# Mutating a nanobody against a bacterial MJ1316 domain

An arginine on a strand of the target meets the starting nanobody in several ways at once: it offers its backbone for hydrogen bonds, its charge for a salt bridge and its long side chain for packing. The target is a bacterial MJ1316 RNA cyclic group end recognition domain-containing protein.

Target sequence: MIPIHELLNRIRWDKTYGDAEFVIGYYDRLEDRVLRVSFRELFFPEENHFSFQLVDANGELHDIPYHRVREVFRNGKLIWHREQSC

Starting nanobody: DVQLVESGGGLVQPGGSLRLSCAASGFTFSIFIMSWFRQAPGKEREFIGAISNNGKVLYYAVSEKGRFTISRDNSKNTLYLQMNSLRPEDTAVYYCAASKHKIVLVFPIDMDYWGQGTLVTVSS

Computed backbone of the complex, before any changes:
Amino acid sequence: MIPIHELLNRIRWDKTYGDAEFVIGYYDRLEDRVLRVSFRELFFPEENHFSFQLVDANGELHDIPYHRVREVFRNGKLIWHREQSC
Amino acid sequence: DVQLVESGGGLVQPGGSLRLSCAASGFTFSIFIMSWFRQAPGKEREFIGAISNNGKVLYYAVSEKGRFTISRDNSKNTLYLQMNSLRPEDTAVYYCAASKHKIVLVFPIDMDYWGQGTLVTVSS
């Protein structure tokens, strides 16, 4: 299974592969569970190679480390996963 | 007790329009992100779109872009789905859902409250 950053870069930059509905499941420490969000809500600052960002409904910025990503779905199908935080 | 009650479903011809409503009670509607989902026969429940608590942040699934419009009226505790240019593949039970999360979540398992659904049938 490829590293998560390679997969996310493929989704971002490969227009044929990335022309689909992607859902990212990431572990949230405060809620102690995986949250599933659309890839389209994510921001990838160029200088940041270890996390991506998400803006919530209140306009607050959430910085999500790549190592918290647990699941990636493409058009509803699980295509990438890992079990990290026990 | 929390209740979400959808209405406005029915039989419509291809190319037609319907407006669905979701009446909410038993919680503070204005602080929840509201979403629409649908479930076609034999398929899993799928995300249609969501609208933030203040109505400023809207998110639509790519497949429904341009035909569906989500709105809400916090003074009436009501969520709306305007569906235009309906096609036979839009035939499904339509559900409203509420989430207390500040982030727009797109999986059914991540929703806190569900309505019972309203059937939309698109057939000539």
């Amino acid at each position: 299974m490829i590293p998560i950053h390679e997969l996310l870069n493929r989704i971002r930059w490969d227009k044929t592969y990335g022309d689909a509905e992607f859902v990212i499941g990431y572990y949230d420490r405060l809620e102690d569970r995986v949250l599933r969000v659309s890839f389209r809500e994510l921001f990838f600052p160029e200088e940041n190679h270890f996390s991506f960002q998400l803006v919530d409904a209140n306009g607050e910025l959430h910085d999500i480390p790549y190592h918290r990503v647990r699941e990636v779905f493409r058009n509803g199908k699980l295509i990438w996963h890992r079990e990290q935080s026990c | 007790d929390v209740q979400l009650v959808e209405s406005g479903g029915g039989l419509v011809q291809p190319g037609g329009s319907l407006r669905l409503s979701c009446a909410a009670s038993g919680f503070t509607f204005s602080i929840f992100i509201m979403s629409w989902f649908r479930q076609a026969p034999g398929k899993e429940r799928e995300f249609i779109g969501a609208i933030s608590n203040n109505g400023k942040v809207l998110y639509y699934a790519v497949s429904e872009k341009g035909r569906f419009t989500i709105s809400r009226d916090n003074s009436k505790n009501t969520l709306y789905l305007q569906m235009n240019s309906l096609r036979p593949e839009d035939t499904a039970v339509y559900y409203c859902a509420a989430s207390k999360h500040k982030i727009v979540l797109v999986f059914p398992i991540d929703m806190d409250y569900w309505g019972q659904g309203t059937l939309v049938t698109v057939s000539s």

All structures and outcomes here are computed, not measured, with each effect judged by comparing predicted interfaces. Numbering runs sequentially along each chain and follows no antibody scheme.

That arginine, target Arg36, meets Val106, Phe107 and Asp110 of the binder's CDR3 loop. Binder residues 101 to 103 reach target Glu31 and the region around Asp56, while CDR2 lies against target Ser38 and Arg40. Each mutant is made from the best design so far, and its mutations are carried forward only if it comes out ahead.

## Val106→Asp

Binder Val106 rests against target Val23 and Val37 and pairs its backbone with that of Arg36. Aspartate here is expected to reduce affinity sharply. No reliable binding pose emerges, probably because a charge is costly to bury against nonpolar side chains.

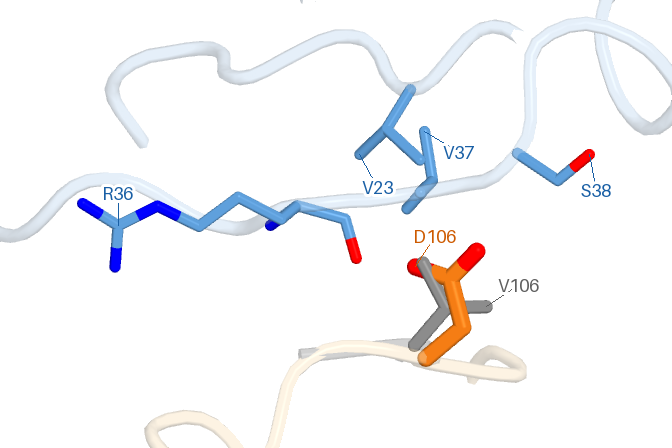
Val106→Asp overlaid on the earlier pose, with the old side chain gray, the new one orange, and target Val23, Arg36, Val37 and Ser38 blue. Throughout, dashed lines are the polar contacts of just the one model drawn; the text follows the consensus of the predictions, so the two can differ.

## Asn53→Lys

In CDR2, Asn53 only grazes target Ala57 and Asn58. The lysine mutant comes out far behind in the prediction and cannot be placed with confidence. The faint original contacts do not explain so large an effect.

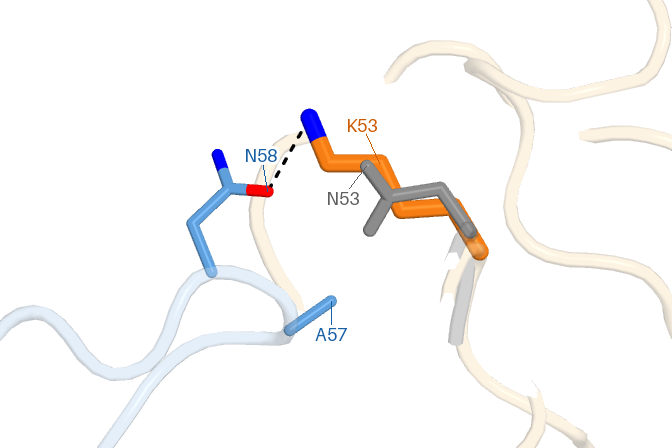
Asn53→Lys beside target Ala57 and Asn58.

## His101→Asn

His101 in CDR3 hydrogen-bonds to target Glu31 and leans on Leu35. With asparagine, predicted affinity is about the same, so the mutation is not kept. The Glu31 bond survives while the Leu35 contact goes, suggesting that the ring's packing adds little.

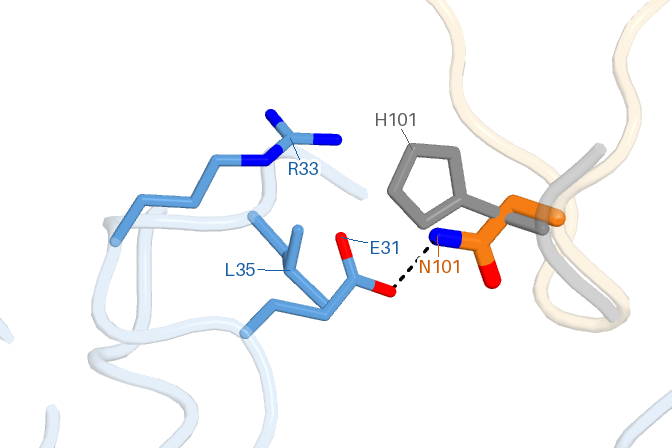
His101→Asn with target Glu31, Arg33 and Leu35.

## Asn54→Lys/Lys102→Ser

Asn54 in CDR2 has no stable contact, while Lys102 in CDR3 lies against target Asp56 and bonds backbone to backbone with Ala57. The pair comes out roughly level in the prediction. Ser102 preserves both contacts and adds a hydrogen bond to Asp56, and Lys54 just brushes target Ala57 and Asn58. Position 102 appears not to need a positive charge.

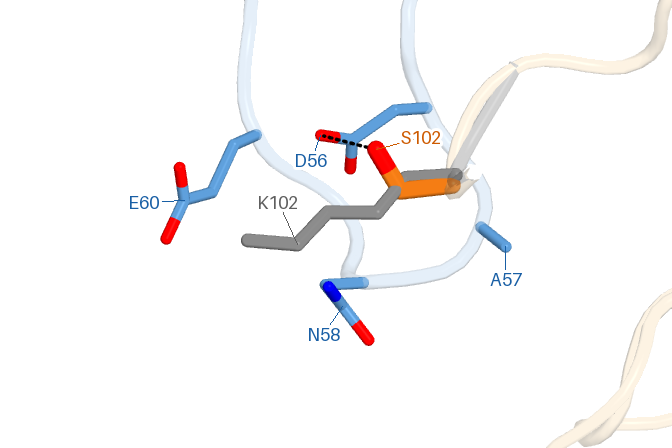
Lys102→Ser near target Asp56, Ala57, Asn58 and Glu60.

## His101→Ser/Lys102→Ser

This mutant replaces both the histidine facing target Glu31 and Leu35 and the lysine facing Asp56 and Ala57. The result is a large predicted gain, making it the best design so far.

Ser101 still bonds to Glu31, Ser102 holds the lysine's contacts, and binder Ile103 now reaches target Leu35. Small polar side chains may let the loop settle while preserving its hydrogen bonds. Neither serine is tested alone, so the credit belongs to the pair.

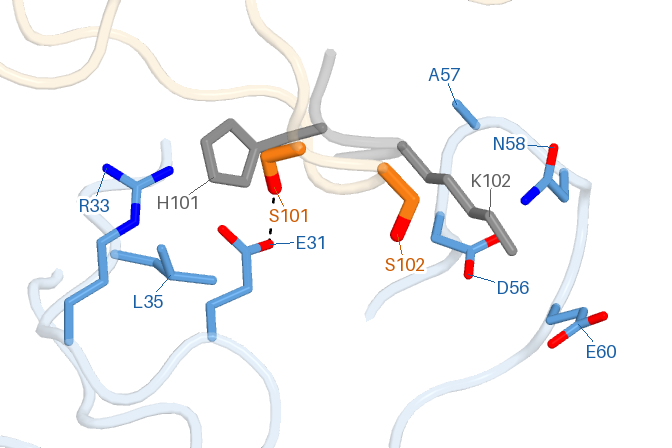
His101→Ser/Lys102→Ser with target Glu31, Leu35, Asp56 and Ala57.

## Val106→Gln

Glutamine replaces the binder valine that sits against target Val23 and Val37. This mutant is expected to be a much weaker binder, and it finds no dependable pose. Even without a charge, a longer polar side chain seems ill suited to this nonpolar patch.

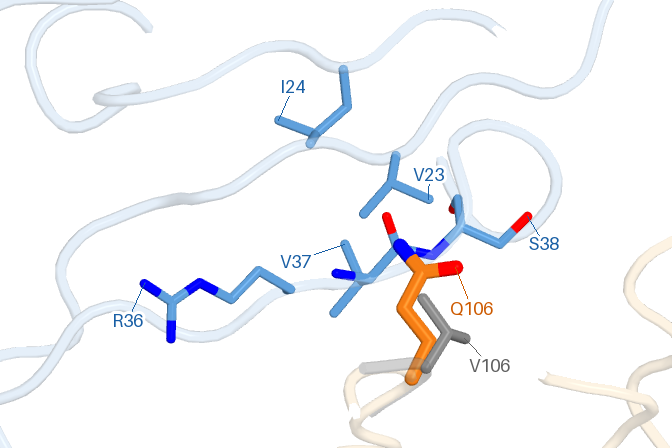
Val106→Gln overlaid on the earlier pose, with target Val23, Arg36 and Val37.

## Val106→Ala

Alanine trims away the methyl branches that Val106 presents to target Val23 and Val37. The predicted loss is large, and the complex becomes uncertain. Alanine could still make the backbone bond to Arg36, so the likely cause is missing side-chain packing.

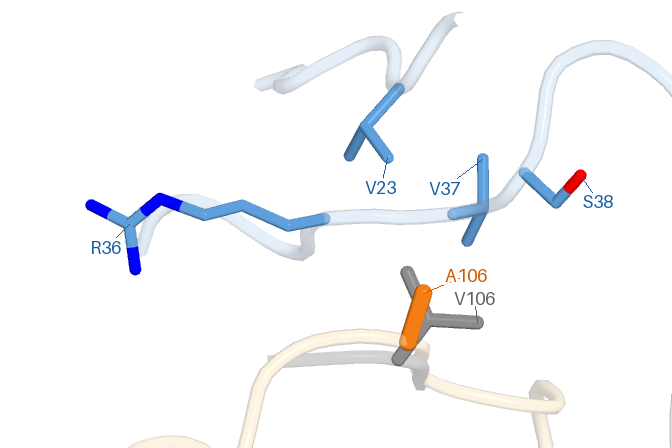
Val106→Ala facing target Val23, Arg36, Val37 and Ser38.

## Val104→Asp/Phe107→Trp

In CDR3, Val104 skims target Arg36 and Val37, and Phe107 nestles against Val23, Arg36 and Phe73. Together the mutations are expected to reduce affinity greatly. With no trustworthy pose to inspect, the cause could be the new charge, the larger ring or both.

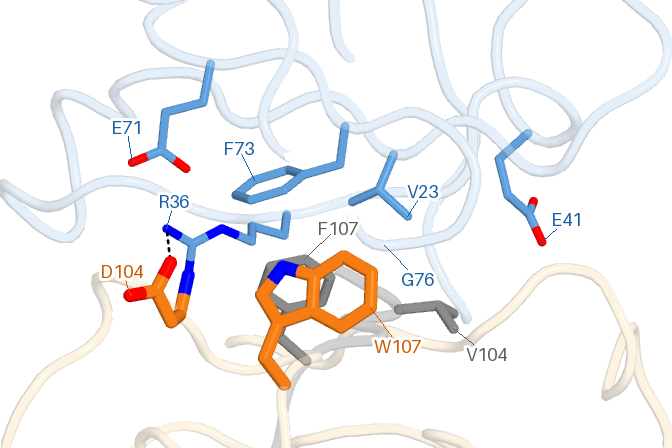
Val104→Asp/Phe107→Trp among target Val23, Arg36, Glu41 and Phe73.

## Ser102→Trp/Leu105→Trp

Binder Ser102 contacts target Asp56 and Ala57, and binder Leu105 touches target Leu35. The double tryptophan falls far behind in the prediction, with no convincing placement. The bulky rings may crowd a loop that lies close to the target, though their effects cannot be separated.

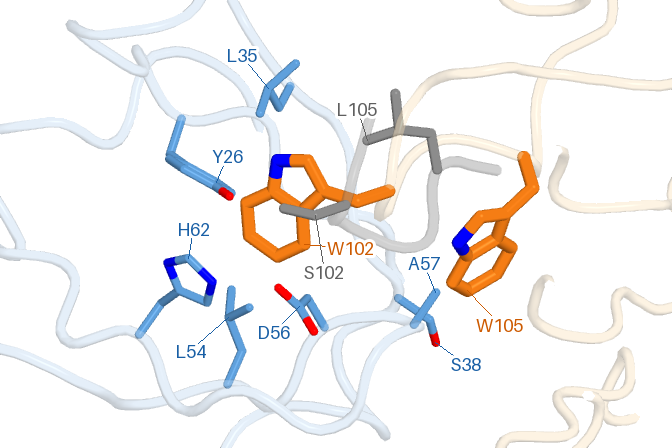
Ser102→Trp/Leu105→Trp with target Tyr26, Leu35, Asp56 and Ala57.

## Thr28→Ile

Thr28 in CDR1 makes no lasting contact with the target. Isoleucine is expected to enhance affinity, and it joins the two serines in the best design so far.

Ile28 makes no lasting contact either. In CDR2, however, Lys56 gains a salt bridge to target Glu41, and Tyr59 a backbone hydrogen bond to target Arg40. The effect is presumably indirect, and the contacts do not show how it arises.

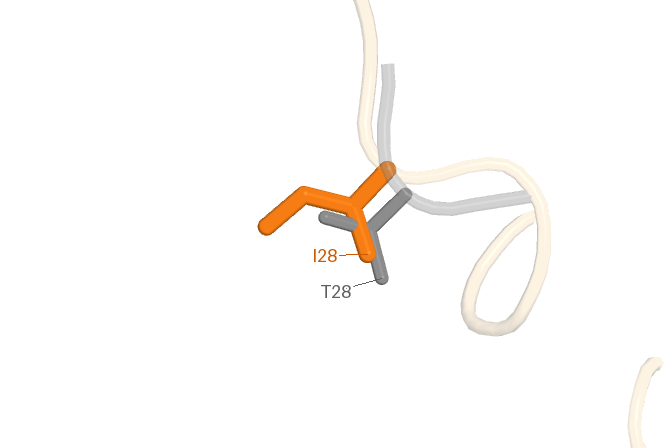
Thr28→Ile, with no target residue near enough to draw.

## Asp110→Phe

Binder Asp110 forms salt bridges with target Arg33 and Arg36 and hydrogen-bonds to the Arg36 backbone. Phenylalanine brings a steep predicted loss and leaves the pose unresolved. Its ring can replace neither the charge nor the hydrogen bond, which probably accounts for the result.

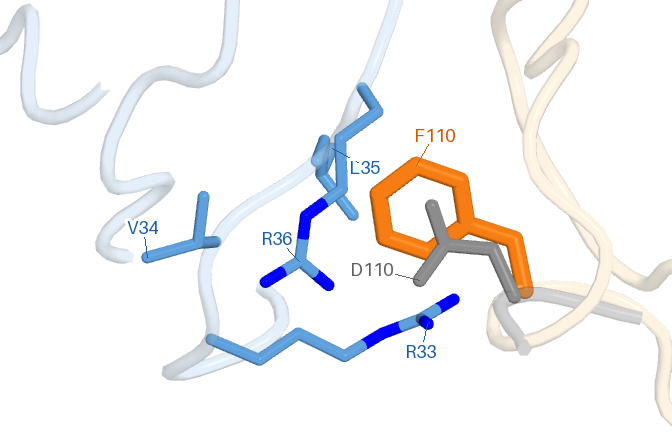
Asp110→Phe overlaid on the earlier pose, beside target Arg33, Val34, Leu35 and Arg36.

## Val106→Met

Methionine puts a longer, flexible, nonpolar chain where Val106 meets target Val23 and Val37. The prediction is for a far weaker binder, with no reliable pose. Taken with aspartate, glutamine and alanine, this suggests that the site selects for valine's compact, branched shape as well as its hydrophobicity.

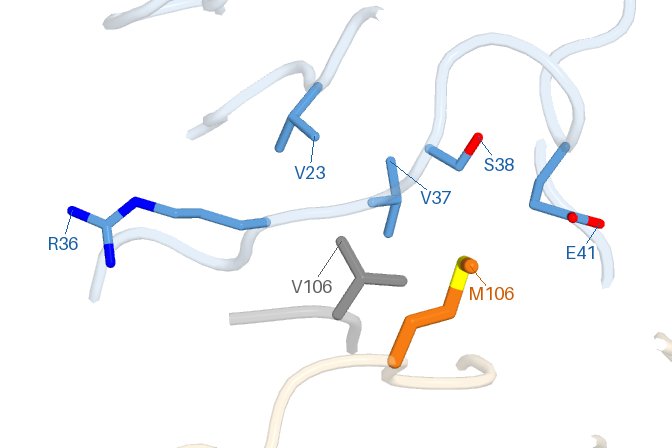
Val106→Met with target Val23, Arg36, Val37 and Glu41.

## Ser52→Tyr/Phe107→Gln

Ser52 in CDR2 touches target Ala57, and binder Phe107 covers target Val23, Arg36 and Phe73. This mutant comes out far behind in the prediction.

Tyr52 keeps the Ala57 contact and bonds to target Glu41, and new packing appears on target Arg40 and Tyr26. But Gln107 retains only Arg36, and binder Ser101 loses its bond to Glu31. Uncovering the nonpolar Val23 and Phe73 is a plausible cause, although the tyrosine may contribute.

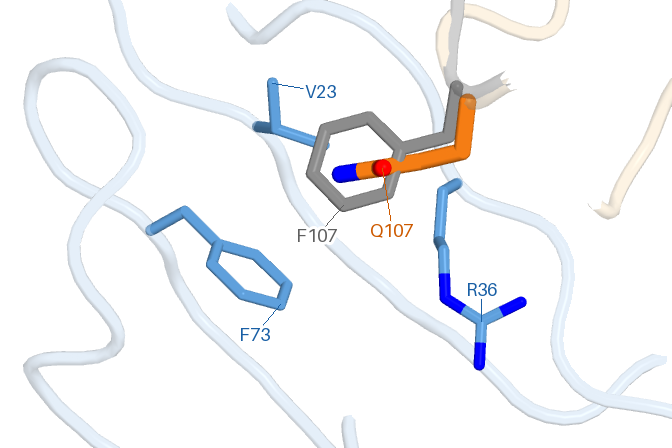
Phe107→Gln with target Val23, Arg36 and Phe73.

## Lys56→His/Asp110→Tyr

Both binder residues form salt bridges, Lys56 with target Glu41 and Asp110 with target Arg33 and Arg36. Replacing them is expected to reduce affinity severely, and no credible pose remains. This echoes Asp110→Phe, so losing the carboxylate may be enough, but the histidine's share is unknown.

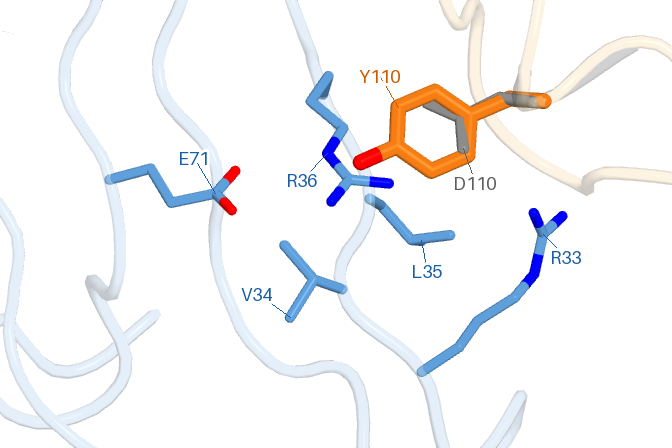
Asp110→Tyr overlaid on the earlier pose, near target Arg33, Arg36 and Glu71.

## Leu58→Ile/Ser102→Tyr

Leu58 in CDR2 rests on target Glu41, while binder Ser102 sits by target Asp56 and Ala57. The pair gives a large predicted loss.

Tyr102 keeps the serine's contacts, bonds to target Asp28 and Glu31, and reaches Leu30 and His62. Meanwhile Ile58 leaves Glu41, which binder Val104 now touches, and binder Lys56, Tyr59 and Tyr60 lose their respective links to Glu41, Arg40 and Glu21. The tyrosine may win its local contacts at the expense of the overall fit, though neither mutation is tested alone.

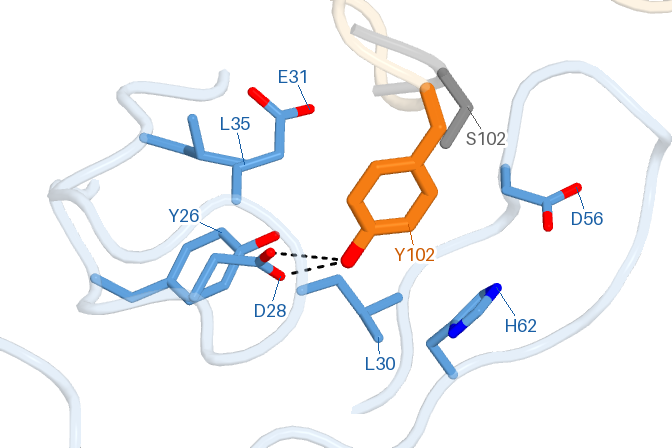
Ser102→Tyr among target Asp28, Leu30, Glu31, Asp56 and His62.

## Leu58→Ala

Alanine shortens the binder leucine that lies on target Glu41. Expected affinity hardly changes, and leucine stays.

The pose shifts, giving up that contact and the same Lys56, Tyr59 and Tyr60 links. Binder Ser52 now meets target Asn58, and binder Asn53 packs and pairs backbones with Ala57, perhaps in compensation. CDR2 seems to have more than one workable arrangement, which adds to the suspicion of Tyr102 in the previous mutant.

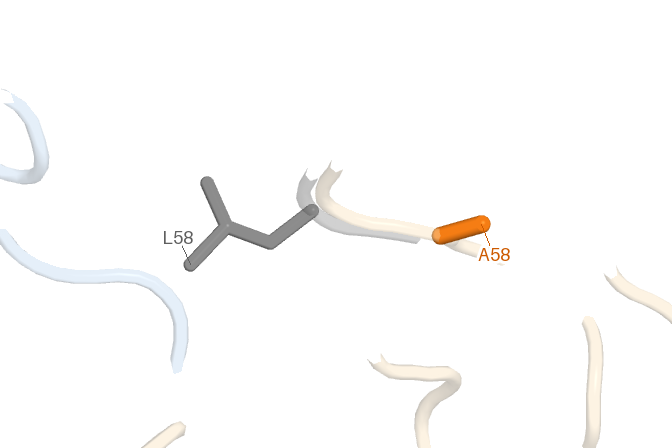
Leu58→Ala with the old binder overlaid on the new pose and no target residue near enough to draw.

## Phe107→Met

Methionine replaces the binder ring that contacts target Val23, Arg36 and Phe73. The mutant is expected to be a stronger binder, and the mutation is kept.

Met107 holds all of those partners, and binder Ile109 and Asp110 gain packing against Arg36. A flexible nonpolar chain may cover the patch that glutamine leaves open, while letting the loop fit around the arginine more closely than a rigid ring allows.

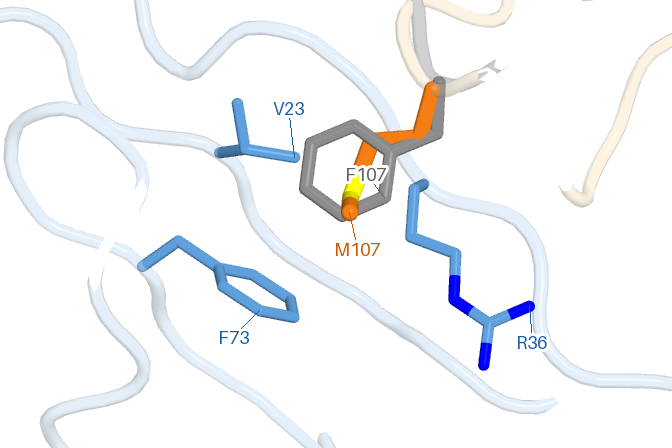
Phe107→Met with target Val23, Arg36 and Phe73.

## The final design and what the target favors

The best design overall carries Thr28→Ile/His101→Ser/Lys102→Ser/Phe107→Met. It shows a large predicted gain over the start, and its interface is modelled with confidence.

Final sequence: DVQLVESGGGLVQPGGSLRLSCAASGFIFSIFIMSWFRQAPGKEREFIGAISNNGKVLYYAVSEKGRFTISRDNSKNTLYLQMNSLRPEDTAVYYCAASKSSIVLVMPIDMDYWGQGTLVTVSS

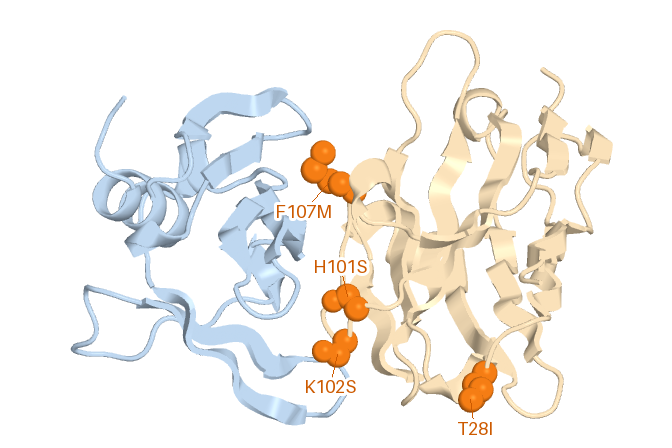
The final complex, with the target pale blue, the binder pale orange and the side chains that differ from the start as orange spheres.

The predictions favor a CDR3 anchored along the target strand that carries Arg36. They prefer valine at binder position 106 against target Val23 and Val37, a flexible nonpolar methionine at 107 against Val23 and Phe73, and aspartate at 110 to pair with Arg33 and Arg36. At 101 and 102 they favor small polar residues together, keeping the hydrogen bonds to target Glu31 and Ala57. Isoleucine at 28 helps from outside the interface, while position 58 tolerates alanine.

They disfavor shrinking or lengthening Val106, making it polar, trading Asp110 for an aromatic residue, and placing lysine at 53. Bulky rings at 102 and glutamine or tryptophan at 107 also look best avoided, although that evidence comes only from paired mutations.